# Recognition of phospholipase A2 by an antibody Fv

The target was phospholipase A2 from Desmophyllum pertusum: MFLTRSTKRGLTEFGIMVLCTTKRNPFDYNLYGCYCGFGGKGEPVDEIDRCCEIHDGCYHQVHASESPVCPSSSSVYLKPYFIEGCNGCASKNDACQLAICECDSAAAKCFAKHEYNENFRNYPQSKCE

Starting Fv, with heavy chain (HC) and light chain (LC) each numbered sequentially: VH: QVQLVQSGAEVKKPGSSVKVSCKASGGTLSNDEISWVRQAPGQGLEWMGSIIPIFDIINYAQKFQGRVTITADESTSTAYMELSSLRSEDTAVYYCARGVFFILFHWGQGTLVTVSS VL: DIQMTQSPSSVSASVGDRVTITCRASQGIRNAVNWYQQKPGKAPKLLIYAADDLYSGVPSRFSGSGSGTDFTLTISSLQPEDFATYYCQQSGNGATFGQGTKVEIK

Predicted complex (target, then binder):
Amino acid sequence: MFLTRSTKRGLTEFGIMVLCTTKRNPFDYNLYGCYCGFGGKGEPVDEIDRCCEIHDGCYHQVHASESPVCPSSSSVYLKPYFIEGCNGCASKNDACQLAICECDSAAAKCFAKHEYNENFRNYPQSKCE
Amino acid sequence: QVQLVQSGAEVKKPGSSVKVSCKASGGTLSNDEISWVRQAPGQGLEWMGSIIPIFDIINYAQKFQGRVTITADESTSTAYMELSSLRSEDTAVYYCARGVFFILFHWGQGTLVTVSS
Amino acid sequence: DIQMTQSPSSVSASVGDRVTITCRASQGIRNAVNWYQQKPGKAPKLLIYAADDLYSGVPSRFSGSGSGTDFTLTISSLQPEDFATYYCQQSGNGATFGQGTKVEIK
């Protein structure tokens, strides 16, 4: 699978959703498996990792698709948005913020449905082919 | 645009402690990730740790574990770094920086701390 | 901790030269590398994040590349304002800076 790496999001809002939804430190998902955190390639090692692969694709659609919701010149990776509740998206978000927020919301919910596996924390990236 | 304004330069004796402040003007720290980075004279950058105030999630670099304490006061939009048991090699400029996933995109002006006997 | 080994320690170059700085991580970190520029007496400034993403307002003569363990910052045509010290920094697990590369006037 070929992935673009230009569509990463800021931790603060996503981190809030992940912590609230999973009760787990959101940094535990950095360098988890082959897709969780920055970048990624290869076959997802489990369902948590698949959540991250889907999340990466969601960001790609928002930013790098043929008709992107987010302007290419904005710092979308560092743009804050407004959360509602644990993992919802507030109505005062603009179209770009809402699209990013919905990607993050889906990932947080996806994480909560699956068991975190400590064996995939800080996973050797050479195994991701 | 939020600015990070740090407390002024300090001169300290070995064995004492220093507490440097970093205030976000024109905004809040609630969703921010704040890192502390130091630079000894003529040397490179050295990450000390970070805090996400809303979560009270704190990460310390292993080198500073046990000597550094990072805190935040959300009501005043201020983060703090306290370094204890100071030595002469702790003489450095101490920066705070706002980040996302440790991408440090906005830096304070720096605070010179001089440790001399 | 993840160690970042940066090279060279200094580069002597002229305006218009192509400058390449490399950084190696002690373990695979995908694209979790950021590059900073620092001028004397000033705080560092972010140039590139996630290995090759140009930060807002940074001139296009700056580019980054690499993934896994080996990363490169390139200045395609050096300008007078580019004489500075450059740092790589990993952001995969905590933060760790390389030792820095000073770009000097030849």
């Amino acid at each position: 699978m070929f992935l673009t790496r230009s569509t990463k999001r800021g931790l603060t809002e996503f981190g809030i959703m992940v912590l609230c939804t999973t009760k787990r430190n959101p940094f535990d998902y950095n360098l988890y498996g082959c897709y969780c955190g920055f970048g990624g390639k290869g076959e997802p090692v489990d369902e948590i990792d698949r959540c991250c692969e889907i999340h990466d694709g969601c960001y790609h659609q928002v930013h790098a698709s043929e008709s992107p919701v987010c302007p290419s010149s904005s710092s979308v990776y560092l743009k804050p948005y407004f959360i509602e509740g644990c993992n919802g998206c507030a109505s005062k978000n603009d179209a770009c913020q809402l699209a990013i927020c919905e990607c993050d919301s889906a990932a947080a919910k996806c994480f909560a449905k699956h068991e975190y596996n400590e064996n995939f924390r800080n996973y050797p990236q050479s195994k991701c082919e | 645009q939020v600015q990070l304004v740090q407390s002024g330069a300090e001169v300290k004796k070995p064995g004492s402690s220093v507490k440097v402040s970093c205030k976000a003007s024109g905004g809040t720290l609630s969703n921010d990730e704040i890192s502390w980075v130091r630079q000894a004279p003529g040397q490179g950058l050295e990450w000390m740790g970070s805090i996400i105030p809303i979560f009270d999630i704190i990460n310390y670099a292993q080198k500073f574990q046990g000597r550094v304490t990072i805190t935040a006061d959300e009501s005043t939009s201020t983060a703090y770094m306290e370094l204890s048991s100071l030595r002469s090699e702790d003489t450095a400029v101490y920066y705070c920086a706002r980040g996302v996933f440790f991408i440090l995109f906005h830096w304070g002006q720096g605070t010179l701390v001089t440790v001399s006997s | 901790d993840i160690q970042m080994t940066q090279s060279p320690s200094s580069v002597s170059a002229s305006v218009g030269d192509r400058v390449t700085i490399t950084c190696r991580a002690s373990q695979g970190i995908r694209n979790a590398v950021n590059w900073y520029q620092q001028k004397p007496g000033k705080a560092p400034k972010l140039l590139i994040y996630a290995a090759d993403d140009l930060y807002s307002g940074v001139p296009s003569r700056f580019s980054g590349s690499g993934s896994g363990t080996d990363f490169t910052l390139t200045i395609s045509s050096l300008q007078p304002e580019d004489f500075a010290t450059y740092y790589c920094q990993q952001s995969g697990n905590g933060a760790t800076f390389g030792q820095g590369t000073k770009v000097e006037i030849k």

All structures and binding effects described here were predicted by computer, not measured.

## Round 1: HC F101W

The first round examined HC F101W, which enhanced predicted binding and was kept. In CDR-H3, phenylalanine had touched target L11 and F38. Tryptophan retained F38 and, in place of L11, reached P26, F27 and N30. Its broader ring probably covered this largely nonpolar surface better, outweighing a lost hydrogen bond from the LC S91 backbone to target N30.

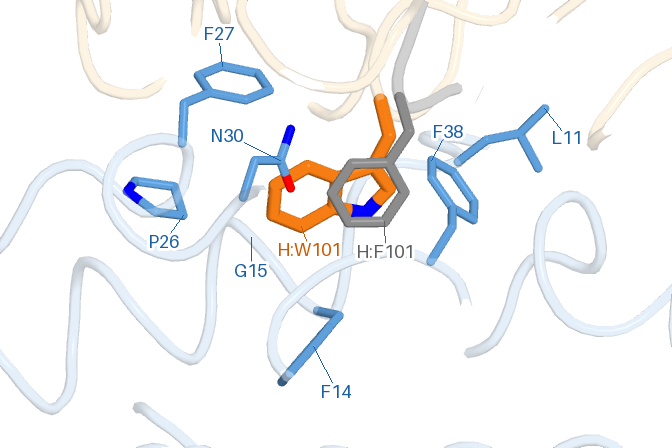
HC F101W near target L11, P26, F27, N30 and F38, with the old side chain gray, the new one orange and the target blue. Each close-up shows one of several predicted models, with close polar atoms joined by dashes; the description keeps to bonds found in a majority of the models.

## Round 2: HC N31D, LC R30K and LC N31K

This variant was predicted to associate more readily, and all three mutations were carried forward. In CDR-L1, K30 kept arginine's hydrogen bonds to the target backbone at G33 and C36 but gave up the others. LC K31 added a backbone-to-backbone bond with target F38, while HC D31 lost asparagine's bond to target T12. No mutation could be credited individually.

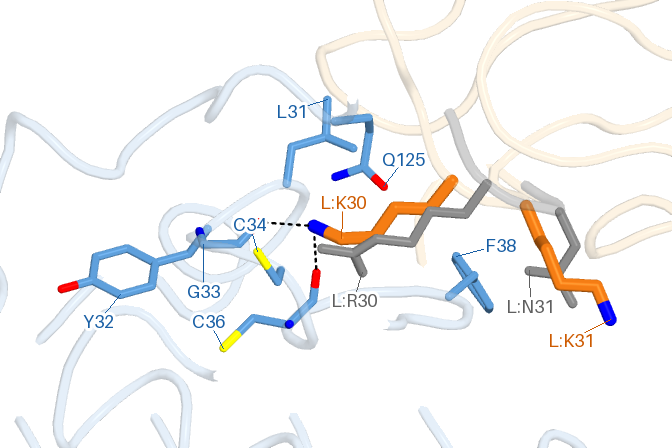
LC R30K and N31K beside target G33, C34, C36, F38 and Q125.

## Round 3: LC I29M

LC I29M left modelled binding about as it was and was not kept. Methionine settled against target L31, which isoleucine had only grazed, but this extra CDR-L1 contact apparently mattered little.

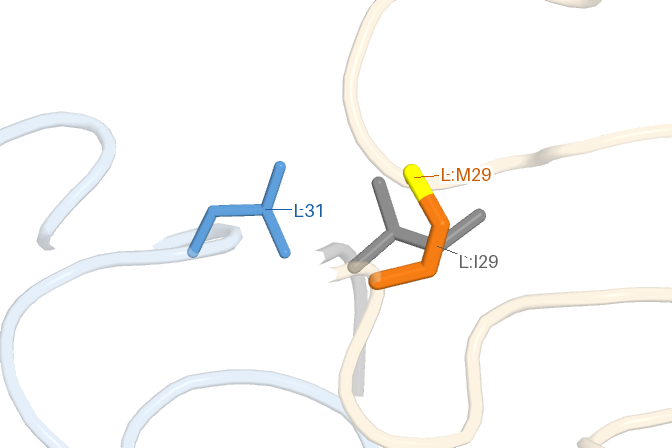
LC I29M beside target L31.

## Round 4: LC K30W

The sequence containing LC K30W was predicted to bind more loosely and was discarded. Tryptophan touched target G40, K41 and C128 but lost the hydrogen bonds to G33 and C36, and HC W101 slipped off target F38. The loop's backbone carbonyls probably suited a slender, positively charged donor better than a bulky ring.

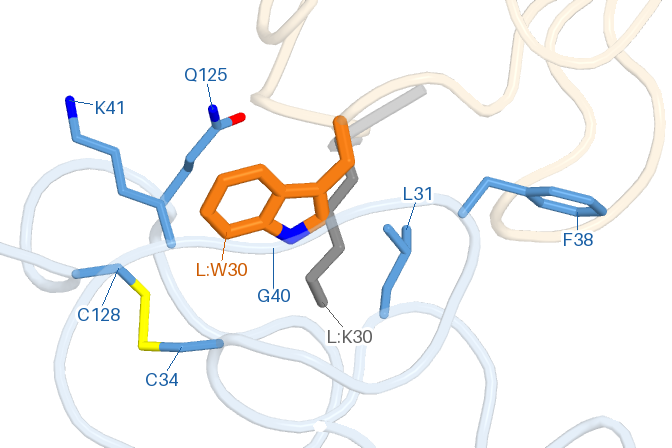
LC K30W among target C34, G40, K41, Q125 and C128.

## Round 5: HC F55W and HC I57L

Engineered into the best design so far, HC F55W and I57L roughly preserved predicted binding and were not adopted. In CDR-H2, W55 kept phenylalanine's contacts with target G15, I16, L19, P26 and F27, and added a hydrogen bond to the T12 backbone. L57 held target N25 but lost F27, so gain and loss may have cancelled.

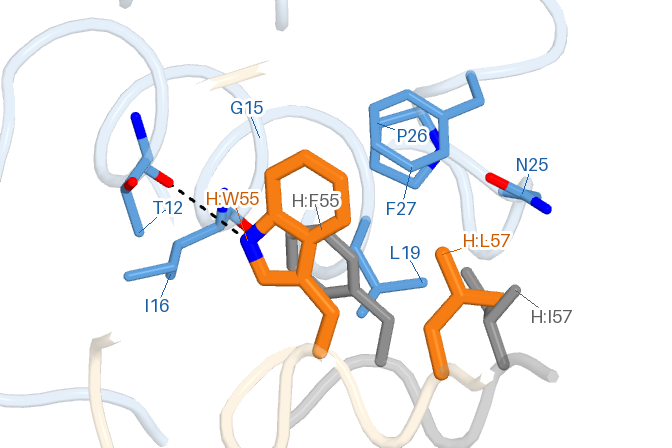
HC F55W and I57L near target T12, I16, L19, N25 and F27.

## Round 6: HC I54E and LC Q27W

Next came HC I54E with LC Q27W, which diminished predicted binding and were dropped. E54 traded nonpolar contact with target I16 for a salt bridge to R9, and LC W27 reached target P124. Elsewhere, the binder lost contacts with target F38, Y77 and L78. The new interactions apparently did not repay the lost hydrophobic packing.

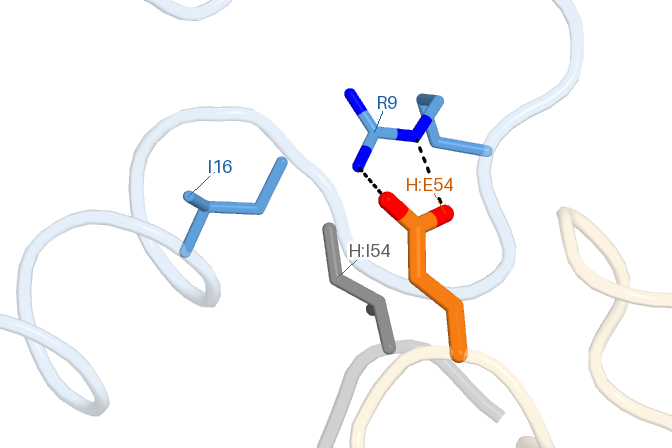
HC I54E with target R9 and I16.

## Round 7: HC W101F and LC G92A

This variant was predicted to associate about as readily as the best design so far, which stayed unchanged. F101 kept target L11 and F27 but relinquished P26, N30 and F38. In CDR-L3, A92 touched target L31 and hydrogen-bonded to N30 through its backbone, perhaps offsetting the smaller ring.

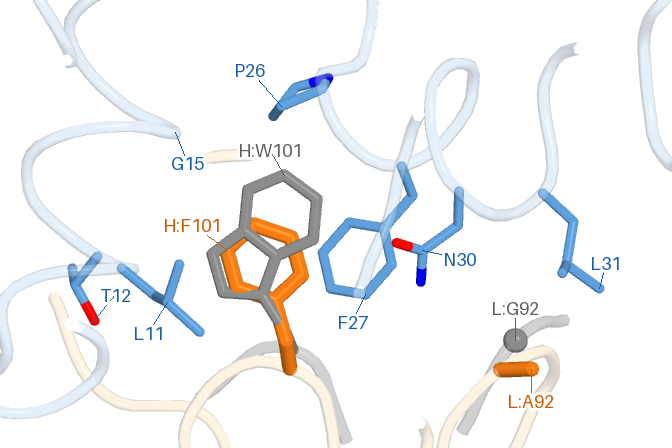
HC W101F and LC G92A near target L11, P26, F27, N30 and L31.

## Round 8: HC P53V and LC N93I

HC P53V and LC N93I together left computed binding essentially level and were set aside. HC position 53 made no lasting target contact with either residue. LC I93 rested against target L31 and N122, which asparagine had merely brushed, without evident benefit.

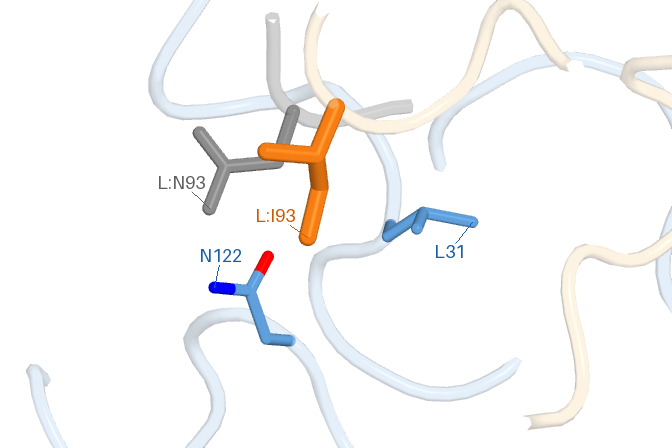
LC N93I beside target L31 and N122.

## Round 9: HC F55M and HC F105D

The sequence containing HC F55M and F105D was predicted to bind more tightly and became the best design so far. M55 kept target G15, I16, L19 and P26 but released F27. Position 105, in CDR-H3, had no stable target contact before or after. Flexible methionine may have fitted the helical surface well, but the contacts did not explain the gain.

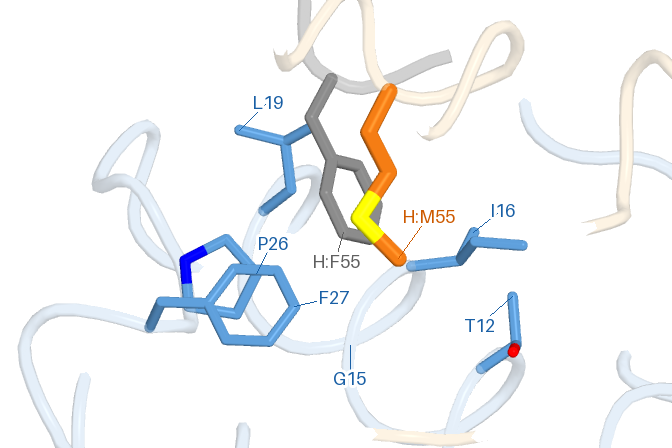
HC F55M against target G15, I16, L19, P26 and F27.

## Round 10: HC V100A

Introduced into the best design so far, HC V100A roughly preserved predicted binding, and valine was retained. Alanine still touched target L11, suggesting that a small nonpolar group sufficed at this CDR-H3 position.

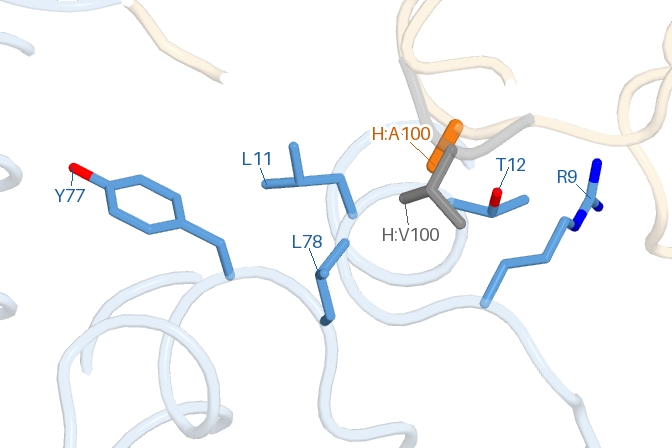
HC V100A near target L11 and L78.

## Round 11: HC I57L and LC G92R

This round examined HC I57L with LC G92R; predicted binding was diminished, and neither was kept. L57 matched isoleucine's contacts. R92 kept the bond to target N30, added one to the L31 backbone and reached Q125, but LC K30 lost its hold on target G33 and Y35. Arginine may have disturbed the nearby lysine through bulk or like charge.

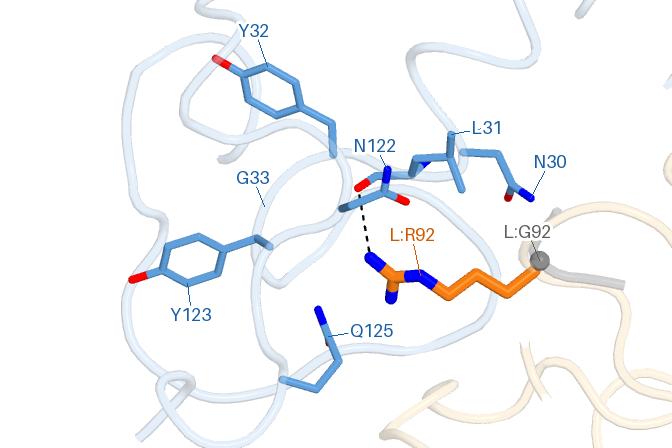
LC G92R near target N30, L31, G33 and Q125.

## Round 12: LC G28N and LC K30A

This variant was predicted to associate far less readily and was rejected. N28 gained contact with target Q125. A30 also touched Q125 but lost lysine's hydrogen bonds to G33 and C36 and its contacts with C34, Y35, F38 and G39. Together with round 4, this pointed to LC K30 as an anchor.

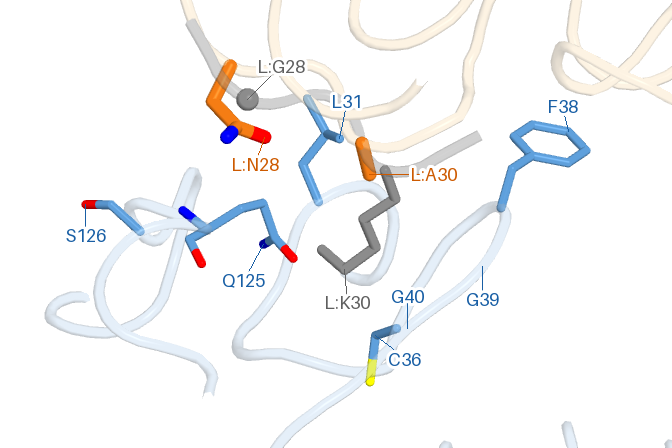
LC G28N and K30A near target C36, F38, G39 and Q125.

## Round 13: HC I103T, LC Y55F and LC G92D

These three mutations greatly weakened modelled binding and were discarded. Previously, HC I103 had met target F38, LC Y55 in CDR-L2 had met L78, and the LC G92 backbone had bonded to N30. The variant could not be placed reliably on the target, so its contacts were unknown. Added polarity beside F38 or charge beside N30 may have contributed.

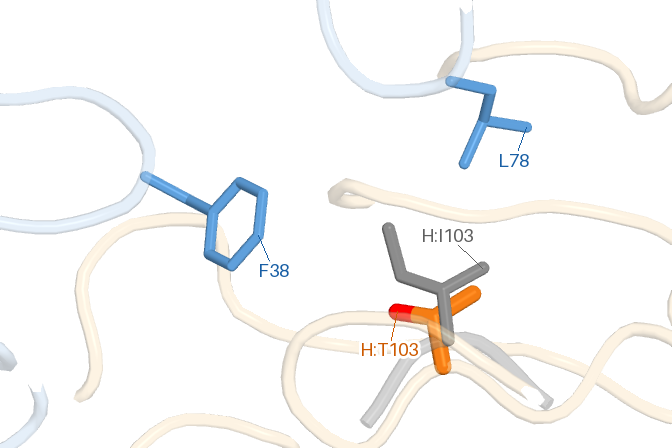
HC I103T, overlaid on the earlier design's pose, with target F38 and L78.

## Round 14: HC M55L and HC I103L

The sequence containing HC M55L and I103L was predicted to bind more loosely and was not kept. L55 held target G15, I16 and L19 but missed P26. L103, in CDR-H3, left target F38 and only skimmed L78. Both positions stayed hydrophobic, suggesting that reach and branching also mattered.

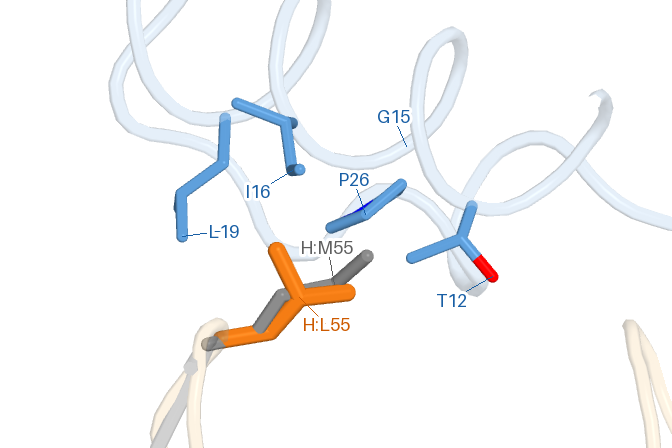
HC M55L against target G15, I16, L19 and P26.

## Round 15: HC I52V, LC I29V and LC D53G

Built into the best design so far, these mutations roughly preserved predicted binding and were not adopted. HC V52 still met target F27, LC V29 drew back from L31, and LC G53 lost aspartate's faint contact with Y77. The trimmed atoms apparently contributed little.

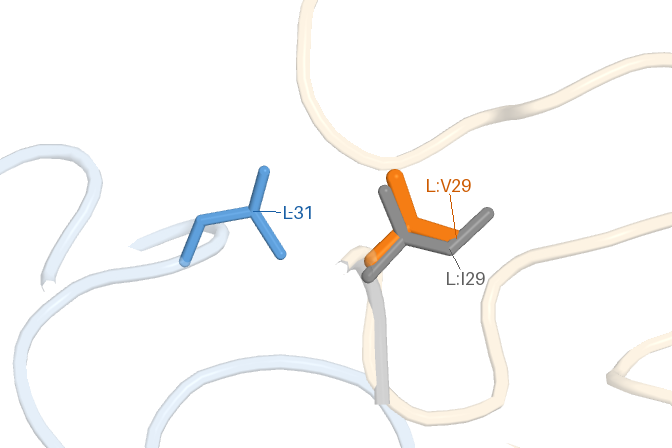
LC I29V beside target L31.

## Round 16: HC P53L

HC P53L was examined next; predicted binding was essentially unaffected, and proline stayed. Like valine earlier, leucine found no persistent target contact from this CDR-H2 position.

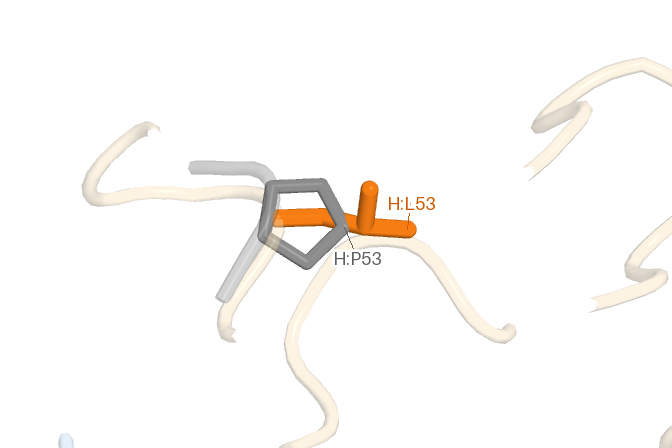
HC P53L, with no target residue close enough to be drawn.

## Round 17: HC I52T and LC S91N

This variant was predicted to associate more readily, and both mutations were kept. HC T52 gave up isoleucine's contact with target F27. In CDR-L3, N91 formed a backbone hydrogen bond to target N30, which serine had only grazed. Asparagine may have helped by adjusting the loop, although its effect was not isolated.

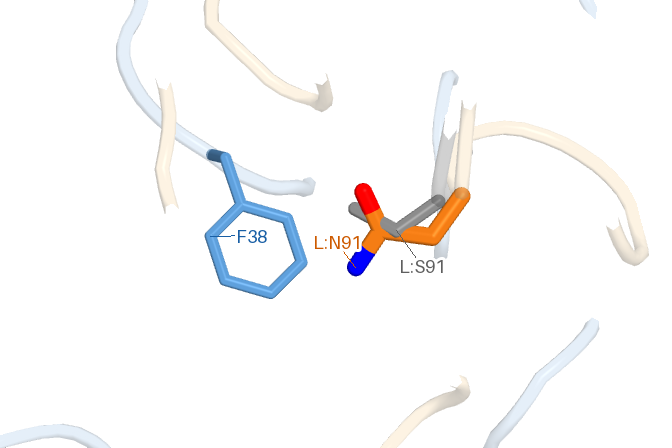
LC S91N near target F38.

## The final design

The best design overall came from round 17: VH: QVQLVQSGAEVKKPGSSVKVSCKASGGTLSDDEISWVRQAPGQGLEWMGSITPIMDIINYAQKFQGRVTITADESTSTAYMELSSLRSEDTAVYYCARGVWFILDHWGQGTLVTVSS VL: DIQMTQSPSSVSASVGDRVTITCRASQGIKKAVNWYQQKPGKAPKLLIYAADDLYSGVPSRFSGSGSGTDFTLTISSLQPEDFATYYCQQNGNGATFGQGTKVEIK

It carried HC N31D, I52T, F55M, F101W and F105D, with LC R30K, N31K and S91N. It was predicted to bind far better than the starting Fv, with a confidently modelled interface.

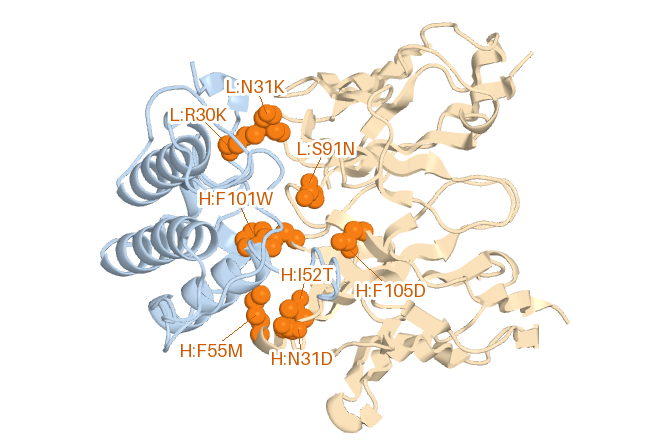
The final complex, with the target pale blue, the binder pale orange and the changed side chains as orange spheres.

## What the predictions favor

The predictions favored a slender, positively charged donor at LC 30, with lysine bonding to the target backbone at G33 and C36. Designs with tryptophan or alanine there fared worse. Backbone hydrogen bonds supported this anchor, from LC K31 to target F38 and from LC N91 and G92 to target N30.

The target's nonpolar surface called for well-fitted hydrophobic side chains: a large aromatic at HC 101 against L11, P26 and F27, methionine at HC 55 across G15, I16, L19 and P26, and isoleucines at HC 54 and 103 against I16 and F38. HC I57 and F102 also covered target F27, LC Y49 and Y55 covered L78, and HC D31 formed a salt bridge with target R9.

Changes at HC 53, HC 100 and LC 29 made little predicted difference. The predictions argued against charge at HC 54 or LC 92 and against replacing HC I103, although these were tested only alongside other mutations. Above all, they disfavored new contacts gained at the expense of the lysine anchor or the packing around target F38.